The target is the transcription factor Pcc1 from Thermoprotei.

Target sequence: MVYKVVIIVGGVSNDLLNTLYSALKPEEFIKAKGINVTINKSYDETKLIIVLEAPTISSIRAVLNSTLRLSKLVIDSIENI

Starting nanobody, numbered sequentially along the chain: QVQLVESGGGLVQAGGTLKLSCAASGSIEAILEMAWYRQAPGKQRELVASILINGDTTYADSVKGRFTISKDNAENTLYLRMNSLKPEDTAVYYCKALVIDESNFGDYWGQGTQVTVSS

This is the structural model for those sequences.
Amino acid sequence: MVYKVVIIVGGVSNDLLNTLYSALKPEEFIKAKGINVTINKSYDETKLIIVLEAPTISSIRAVLNSTLRLSKLVIDSIENI
Amino acid sequence: QVQLVESGGGLVQAGGTLKLSCAASGSIEAILEMAWYRQAPGKQRELVASILINGDTTYADSVKGRFTISKDNAENTLYLRMNSLKPEDTAVYYCKALVIDESNFGDYWGQGTQVTVSS
């Protein structure tokens, strides 16, 4: 069983989008058993598409929470400029 | 493996209408985004319209109000209704899709269908 979560991030400036992309992209290289993170921009480059995969409810919750916390850190750092 | 096959291209008079189709087949778990691109002779391929899995659509400025992108999720088929066609719309139209298949996640392209608009 593979649990999948798709996060679409939109309604943000191009600057914030690119910063989120750069900050989250390293997550694709974190390989744990059955856990995958994939980050793409939408075709018009206005949105971020994040796909999370994990083998258990516990692991999908963990990777989802980690992704959201990192995204919040990035958003907070941009909005304080 | 996923395949995209375009159809519905052809020759049409300026002011006319065409409807393009793109059928996606293969081991598809989800299609996250689909789009139409076009390439006129001597030009770079450009985004015409896109539709996300949630139904959000985007159009190039040059086609807004004339073209409509839509999809049939049950048939995994993308459409482009093109109204008020102009000679400048002459191009090869390509379908693109961002697909989750069994163990892969990536973009797929169709072969293209020719649209020719005569004055």
């Amino acid at each position: 069983m593979v649990y999948k979560v798709v996060i679409i991030v939109g309604g943000v400036s191009n600057d914030l989008l690119n910063t989120l992309y750069s900050a989250l992209k390293p997550e694709e290289f974190i390989k744990a058993k059955g856990i995958n993170v994939t980050i793409n921009k939408s075709y018009d480059e206005t949105k971020l598409i994040i796909v999370l995969e994990a083998p258990t409810i516990s692991s999908i919750r963990a990777v989802l929470n980690s992704t959201l916390r990192l995204s919040k850190l990035v958003i907070d750092s941009i909005e304080n400029i | 493996q996923v395949q995209l096959v375009e159809s519905g291209g052809g020759l049409v008079q300026a002011g006319g209408t065409l409807k393009l189709s793109c059928a996606a087949s293969g081991s598809i778990e989800a299609i996250l985004e689909m789009a139409w691109y076009r390439q006129a002779p001597g030009k770079q391929r450009e985004l015409v319209a896109s539709i996300l899995i949630n139904g959000d659509t985007t159009y190039a400025d040059s086609v807004k109000g004339r073209f409509t992108i839509s999809k049939d999720n049950a048939e995994n088929t993308l459409y482009l209704r093109m109204n008020s066609l102009k000679p400048e719309d002459t191009a090869v139209y390509y379908c693109k899709a961002l697909v989750i298949d069994e163990s892969n996640f990536g973009d797929y392209w169709g072969q293209g269908t020719q649209v020719t608009v005569s004055s």

Nothing here is measured in a laboratory: all structures and outcomes are computed predictions.

The first mutant combines E33D and M34L in the binder's CDR1. E33 rests against target S42 and Y43 and hydrogen-bonds to the Y43 backbone, while M34 only grazes Y43. The pair is classed as strongly affinity-reducing in the prediction, and the starting design remains the baseline. No reliable bound pose emerges. Aspartate keeps the charge of glutamate but is one carbon shorter, so it may fail to reach the backbone, although the effect cannot be separated from that of M34L.

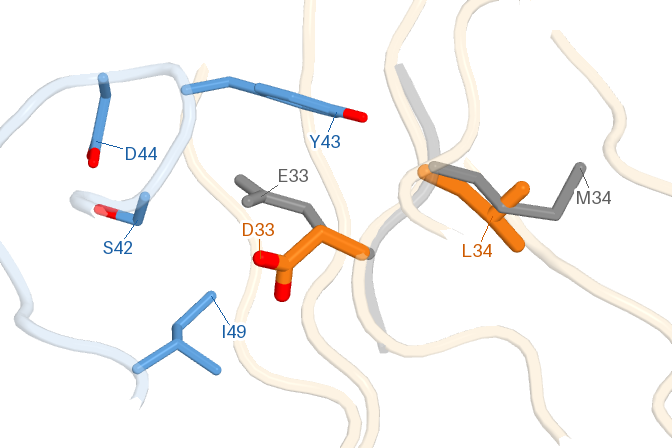
E33D and M34L are laid onto the baseline pose near target S42, Y43, D44 and I49, with old side chains in gray, new ones in orange and target residues in blue. Here and below, any dashes link polar atoms that lie close in one sampled model; some don't hold up in repeat predictions, and the text doesn't count them.

S50A removes a hydroxyl from a CDR2 residue that lies against target Y43. In terms of predicted binding, this is a step backward from the baseline, and serine stays. A50 still touches Y43, so the contacts do not explain the loss. The hydroxyl may help organize the binder's own surface around the tyrosine.

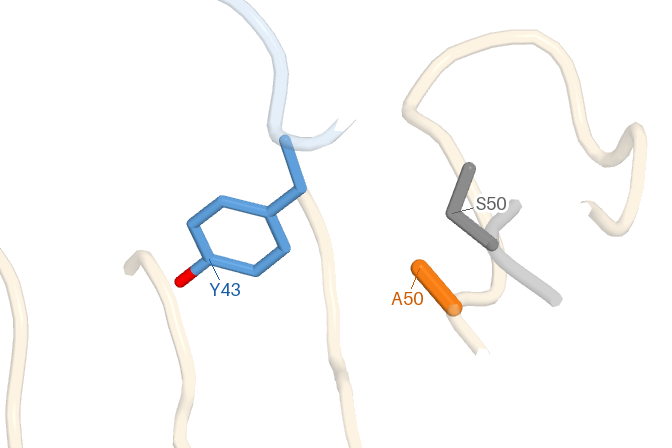
S50A is shown beside target Y43.

The next mutant carries E29K and L32F, both in CDR1. E29 forms a salt bridge with target K4, and L32 sits on V6, in the same target strand. This variant is expected to bind far less tightly than the baseline and is set aside. The model cannot place it with confidence. Lysine would put a positive charge opposite K4, and phenylalanine could crowd V6; either or both may be responsible.

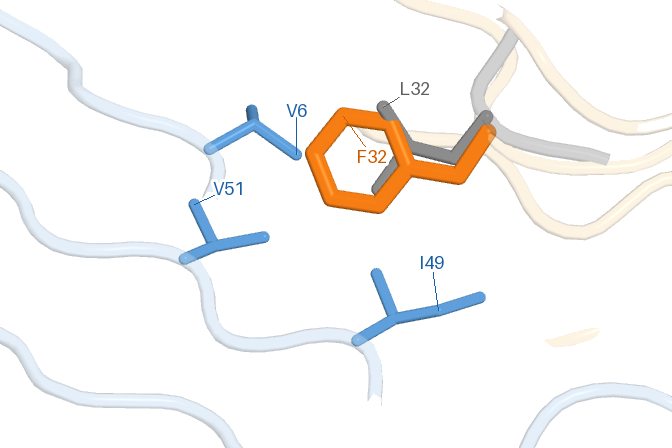
L32F is laid onto the baseline pose among target V6, I49 and V51.

I53V in CDR2 is paired with D107I in CDR3. I53 brushes target I8, and D107 makes a hydrogen bond to Y43. With these swaps, the modelled interaction is severely undermined, and neither is kept. There is no dependable pose to inspect. Isoleucine cannot replace the carboxylate as a hydrogen-bond partner, which makes D107I the likelier cause, but the trimming of I53 is not tested separately.

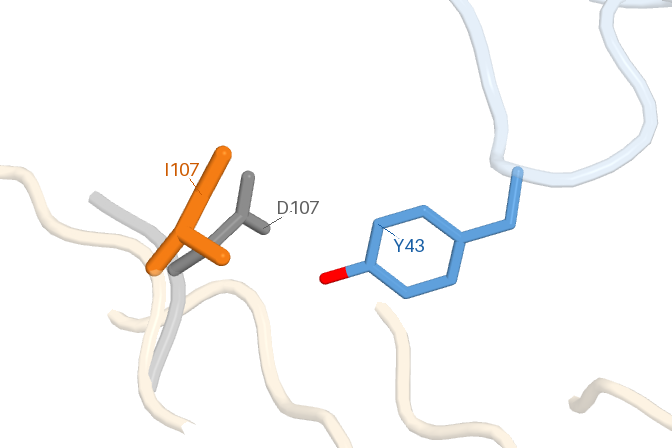
D107I is shown beside target Y43.

L52P changes a CDR2 leucine that leans on target K47. Should it be adopted, the target is predicted to be held far more weakly, so the baseline stands. The complex no longer takes a well-defined form. Proline restricts the backbone and lacks an amide hydrogen, so it probably distorts CDR2 as well as withdrawing nonpolar surface.

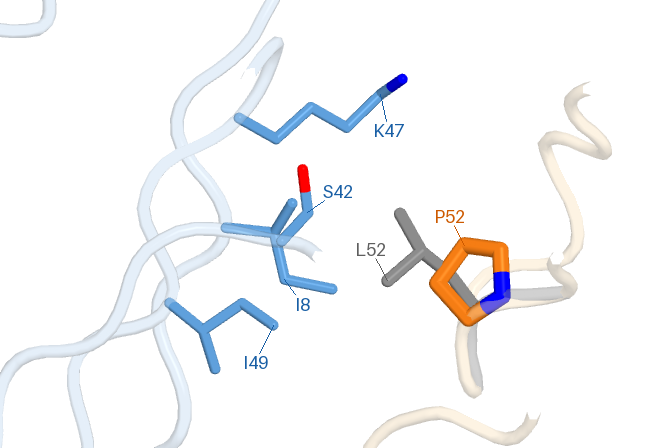
L52P is laid onto the baseline pose near target I8, S42, K47 and I49.

Another mutant joins T58V in CDR2 to K96S in CDR3. T58 contacts target D44, and K96 lies against its neighbor Y43. The computed classification is strongly affinity-reducing, and both swaps are dropped. No trustworthy arrangement of the two chains is found. Valine matches threonine in shape but offers no hydroxyl to an acidic neighbor, while serine has neither the reach nor the charge of lysine. Their separate shares are unknown.

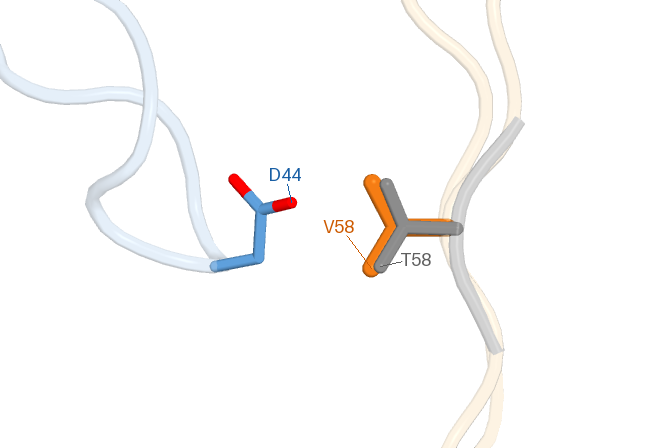
T58V is laid onto the baseline pose beside target D44.

E33V alone replaces the CDR1 glutamate that touches target S42 and Y43 and bonds to the Y43 backbone. For predicted binding it is a long step backward, and E33 is retained. The mutant has no convincing pose. Valine is short, branched and unable to hydrogen-bond through its side chain. Together with the mutant containing E33D, this suggests that the position needs a polar group with glutamate's reach.

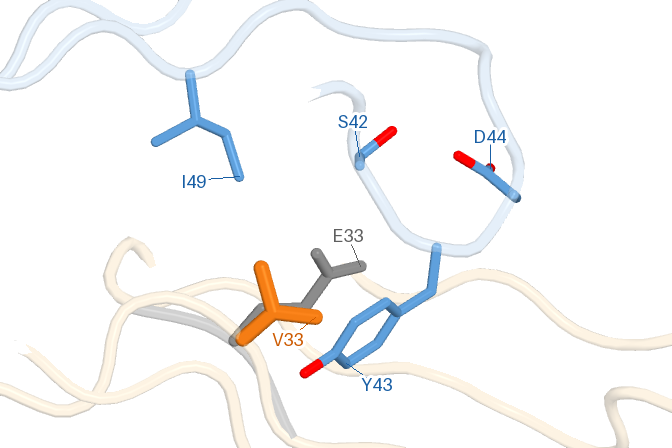
E33V is laid onto the baseline pose near target S42, Y43, D44 and I49.

L52I exchanges the CDR2 leucine on target K47 for its isomer. This variant is predicted to bind more tightly and becomes the baseline. I52 makes only light contact with I8, S42, K47 and I49, but its neighbors gain: binder N54 now meets I8, and D56 meets K47. Farther away, binder E29 comes close to the like-charged target E53. Isoleucine branches near the backbone and favors an extended chain, so it may seat CDR2 better where proline would disrupt it.

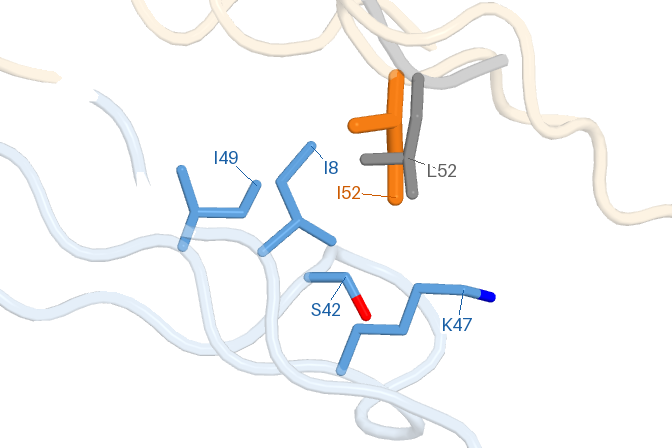
L52I is shown among target I8, S42, K47 and I49.

A35F in CDR1 comes with K96I in CDR3, at positions whose original residues both touch target Y43. The predicted interaction is badly undermined, leaving the L52I design as the baseline. The model gives no credible complex. A phenyl ring in place of a methyl group could fill the space that Y43 occupies, and isoleucine removes the long, charged side chain beside it. Neither swap can be blamed individually.

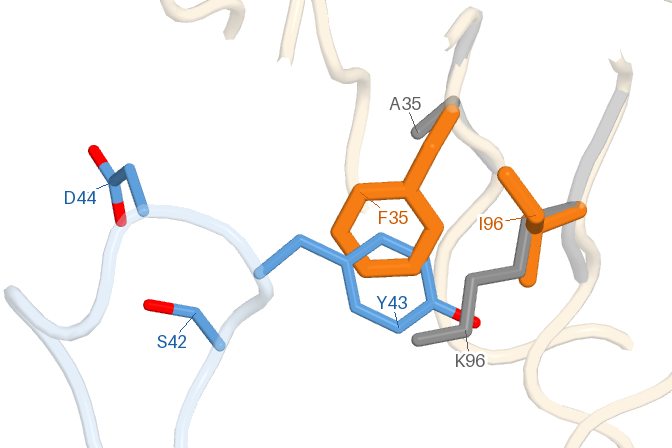
A35F and K96I are laid onto the baseline pose near target S42, Y43 and D44.

L98E puts an acid in CDR3, where the leucine rests on target N40 and its main chain hydrogen-bonds to Y43. If it were adopted, the computed hold on the target would be much weaker, so it is not carried forward. Its placement is too uncertain to reveal contacts. A carboxylate may be poorly accommodated against this stretch of target, particularly with the binder's own E33 and D107 already gathered around Y43.

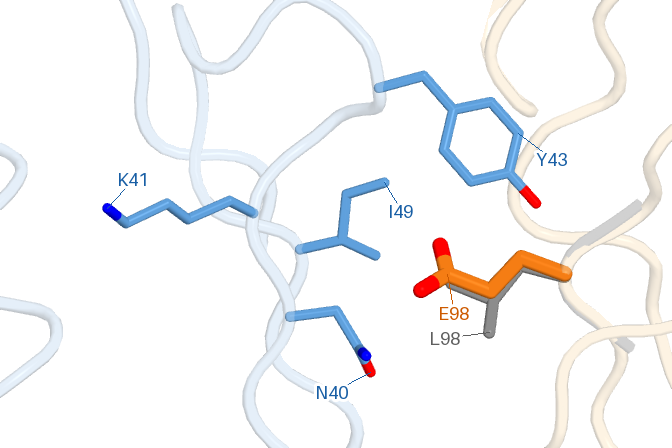
L98E is laid onto the baseline pose near target N40, K41, Y43 and I49.

D56P alters the CDR2 aspartate that lies against target K47. The prediction classes this mutant as strongly affinity-reducing, and D56 stays. A reliable pose is lacking. The swap removes a negative charge next to a lysine and also constrains the loop backbone, and either change could unsettle CDR2.

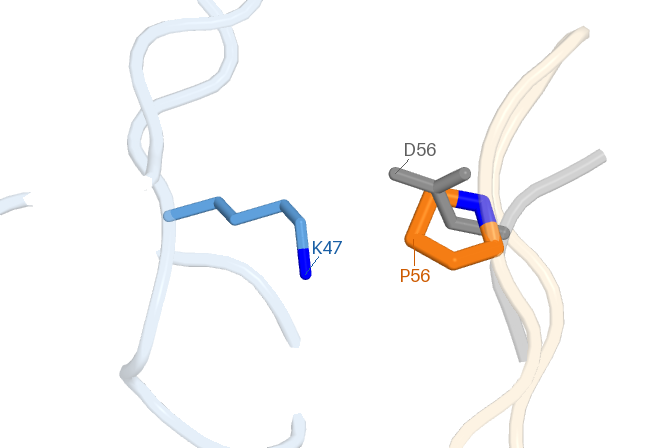
D56P is laid onto the baseline pose beside target K47.

L98R places a base at the CDR3 position where leucine touches target N40 and makes a main-chain bond to Y43. In terms of predicted binding it is an improvement, and it joins L52I in the baseline. R98 preserves both interactions, lies along Y43 and adds a hydrogen bond to the backbone of K41. Binder I52 also settles against I49. Arginine probably suits the site because its long stem supplies packing while its tip donates to a backbone carbonyl, something neither leucine nor glutamate can do.

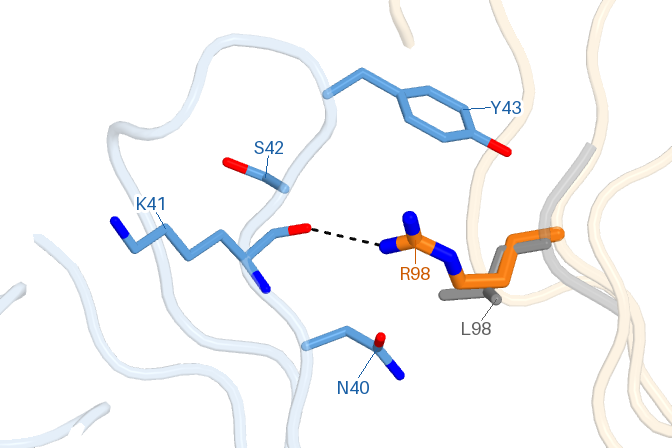
L98R is shown with target N40, K41, S42 and Y43.

I53W enlarges a CDR2 residue that only skims target V6 and I8. The variant is expected to bind less tightly than the baseline and is discarded. W53 does pack against I8, and binder D107 gains contact with Y43, but N54 loses I8 and L32 loses V51. Even the end of the close approach between binder E29 and target E53 does not compensate. The bulky ring seems to win its contact by displacing its neighbors.

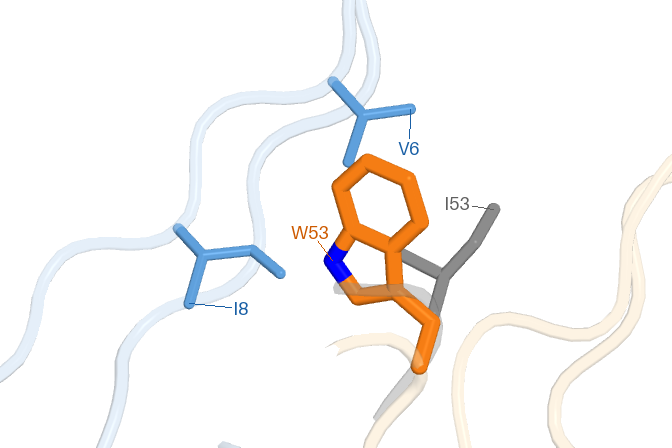
I53W is shown beside target V6 and I8.

K96Y substitutes an aromatic ring for the CDR3 lysine that flanks target Y43. The modelled interaction is greatly undermined, and lysine remains. No pose can be assigned with confidence. This swap isolates position 96, previously changed to serine and isoleucine only in pairs. All three results fit a need for a long, flexible, positive side chain, perhaps to line the space around Y43 and balance nearby acids.

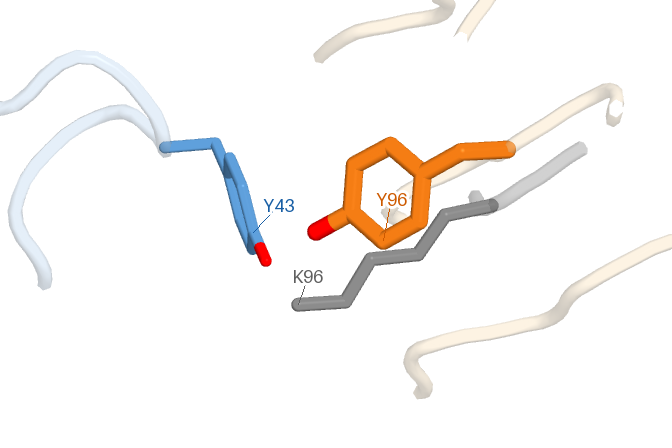
K96Y is shown beside target Y43.

F105L shrinks a CDR3 residue that covers target T38 and N40. With this swap, the target is predicted to be held about equally tightly, and the baseline keeps F105. L105 stays on T38 but gives up N40. A smaller hydrophobic side chain appears sufficient here, and the contact with N40 may contribute little.

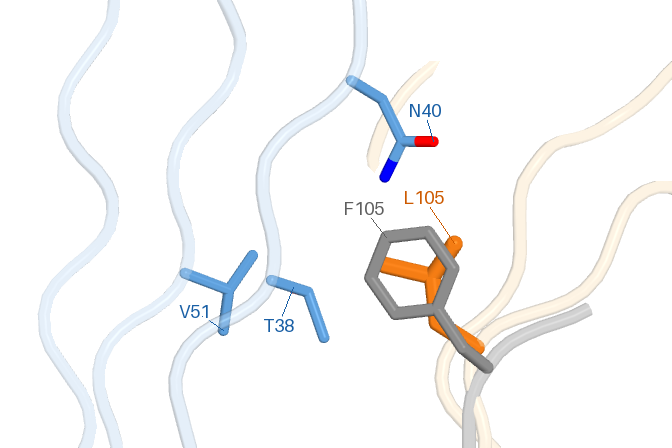
F105L is shown with target T38, N40 and V51.

R98Q replaces the CDR3 arginine that packs against target N40 and Y43, bonds to the K41 backbone and makes a main-chain bond to Y43. The mutant is classed as affinity-reducing by the model, so R98 stays. Q98 keeps the N40 contact and the main-chain bond but loses both the K41 bond and the packing on Y43. Glutamine can donate hydrogen bonds, yet it is shorter and uncharged, which suggests that polarity alone is insufficient.

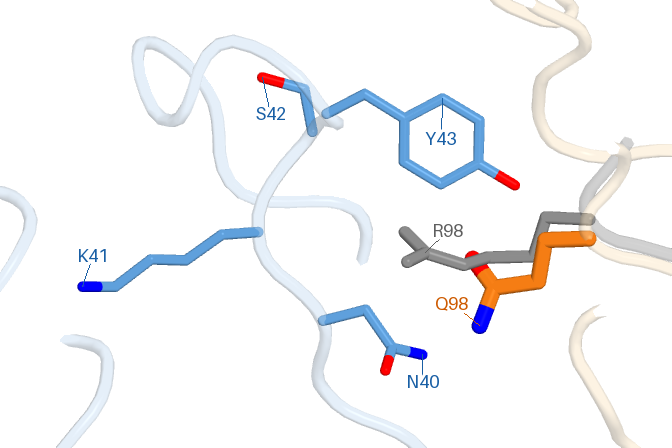
R98Q is shown with target N40, K41, S42 and Y43.

I100H and G106Y are made together in CDR3. I100 sits on target V51, whereas G106 has no persistent contact with the target. For predicted binding the pair is a step forward, and both enter the baseline. H100 keeps V51, adds packing on T38 and E53, and hydrogen-bonds to K4 and T38. Binder S103 now packs against and bonds to N36, and its main chain bonds to T38. Binder E29 loses its salt bridge to K4 but also moves away from E53, and L32 loses its packing on V51.

Histidine plausibly suits a strand surface where a nonpolar residue is ringed by polar ones. Y106 makes no steady target contact, but replacing a flexible glycine could shape the loop, so the credit belongs to the pair.

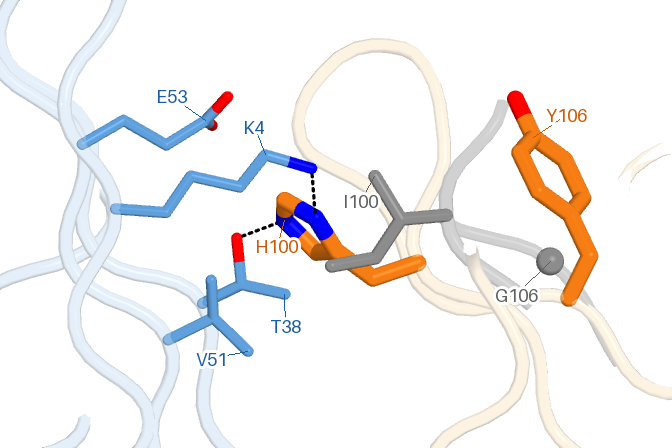
I100H and G106Y are shown with target K4, T38, V51 and E53.

R98T puts a short, branched residue in place of the CDR3 arginine that bonds to the target K41 backbone and both packs against and bonds to Y43. This variant is predicted to bind less tightly, and the baseline is unchanged. T98 keeps the Y43 interactions and adds a hydrogen bond there, but the K41 bond disappears. Binder L32 gains I49 and V51, and E33 gains a main-chain bond to Y43 while losing I49. H100 loses its packing on T38, and S103 its main-chain bond to that residue. As with glutamine, the likely deficit is the reach to K41, here accompanied by a shift in CDR3.

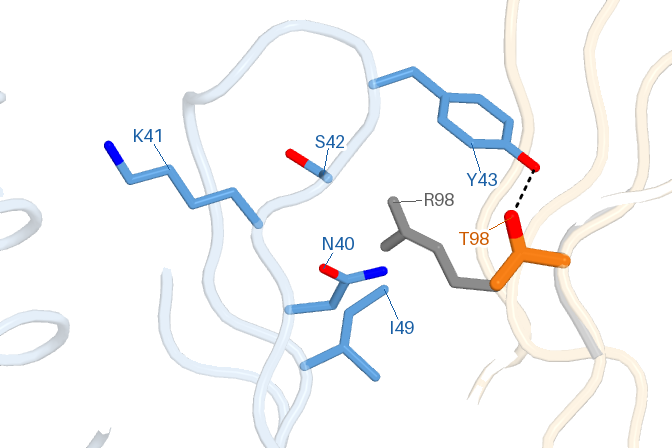
R98T is shown with target N40, K41, S42, Y43 and I49.

L32Y enlarges a CDR1 leucine in light contact with target V6, I49 and V51. The computed interaction is weakened, and leucine is kept. Y32 packs against V6 and V51, and binder R98 regains N40, but H100 loses its hydrogen bond to K4 and its contact with E53. The ring may compete with H100 for the surface around V51. Crowding would also fit the earlier mutant containing L32F, although that one reversed a charge too.

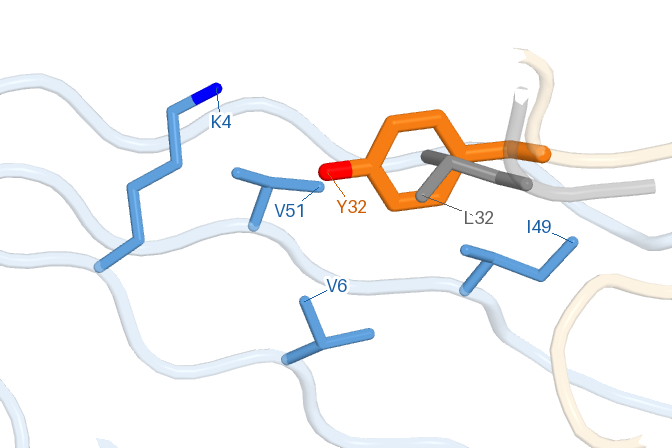
L32Y is shown with target K4, V6, I49 and V51.

The best design overall carries L52I, L98R, I100H and G106Y. It has a confidently modelled interface and is predicted to bind far better than the starting nanobody.

Final sequence: QVQLVESGGGLVQAGGTLKLSCAASGSIEAILEMAWYRQAPGKQRELVASIIINGDTTYADSVKGRFTISKDNAENTLYLRMNSLKPEDTAVYYCKARVHDESNFYDYWGQGTQVTVSS

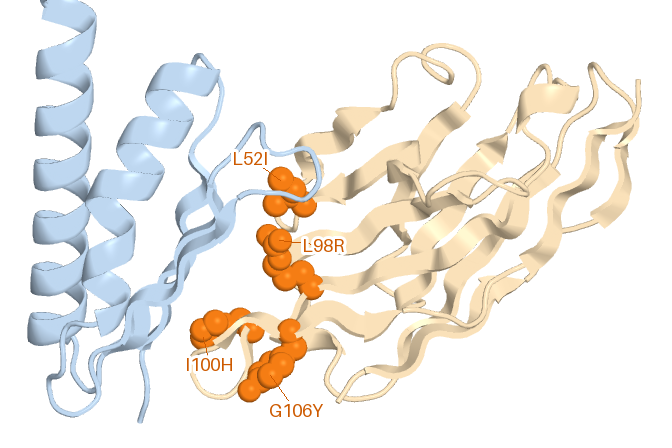
The final complex is shown with the target in pale blue, the binder in pale orange and the side chains that differ from the start as orange spheres.

The predictions favor a binder that surrounds target Y43. Binder A35, L47 and K96 pack against it, D107 hydrogen-bonds to it, and the main chains of A97 and R98 bond to it as well. The best-supported side-chain preferences are glutamate at 33, reaching the Y43 backbone, lysine at 96, and arginine at 98, reaching the K41 backbone. Serine is preferred to alanine at 50. Evidence for keeping A35 small, D107 acidic and T58 able to bond to target D44 comes from paired swaps and is less certain.

On the adjoining surface, the predictions favor a branched hydrophobic isoleucine at binder position 52, with N54 and D56 helping it cover target I8 and K47. They also favor H100, in company with Y106, for a mix of packing and hydrogen bonding across target K4, T38, V51 and E53, supported by binder S103. Position 105 accepted leucine as readily as phenylalanine when tested, and the starting salt bridge from binder E29 proves dispensable in the final design. The changes to avoid are proline at 52 or 56, an acid or a shorter polar residue at 98, and large rings at 32, 53 or 96. At 32 and 53, such rings gain local packing while their neighbors lose contacts, and predicted binding falls.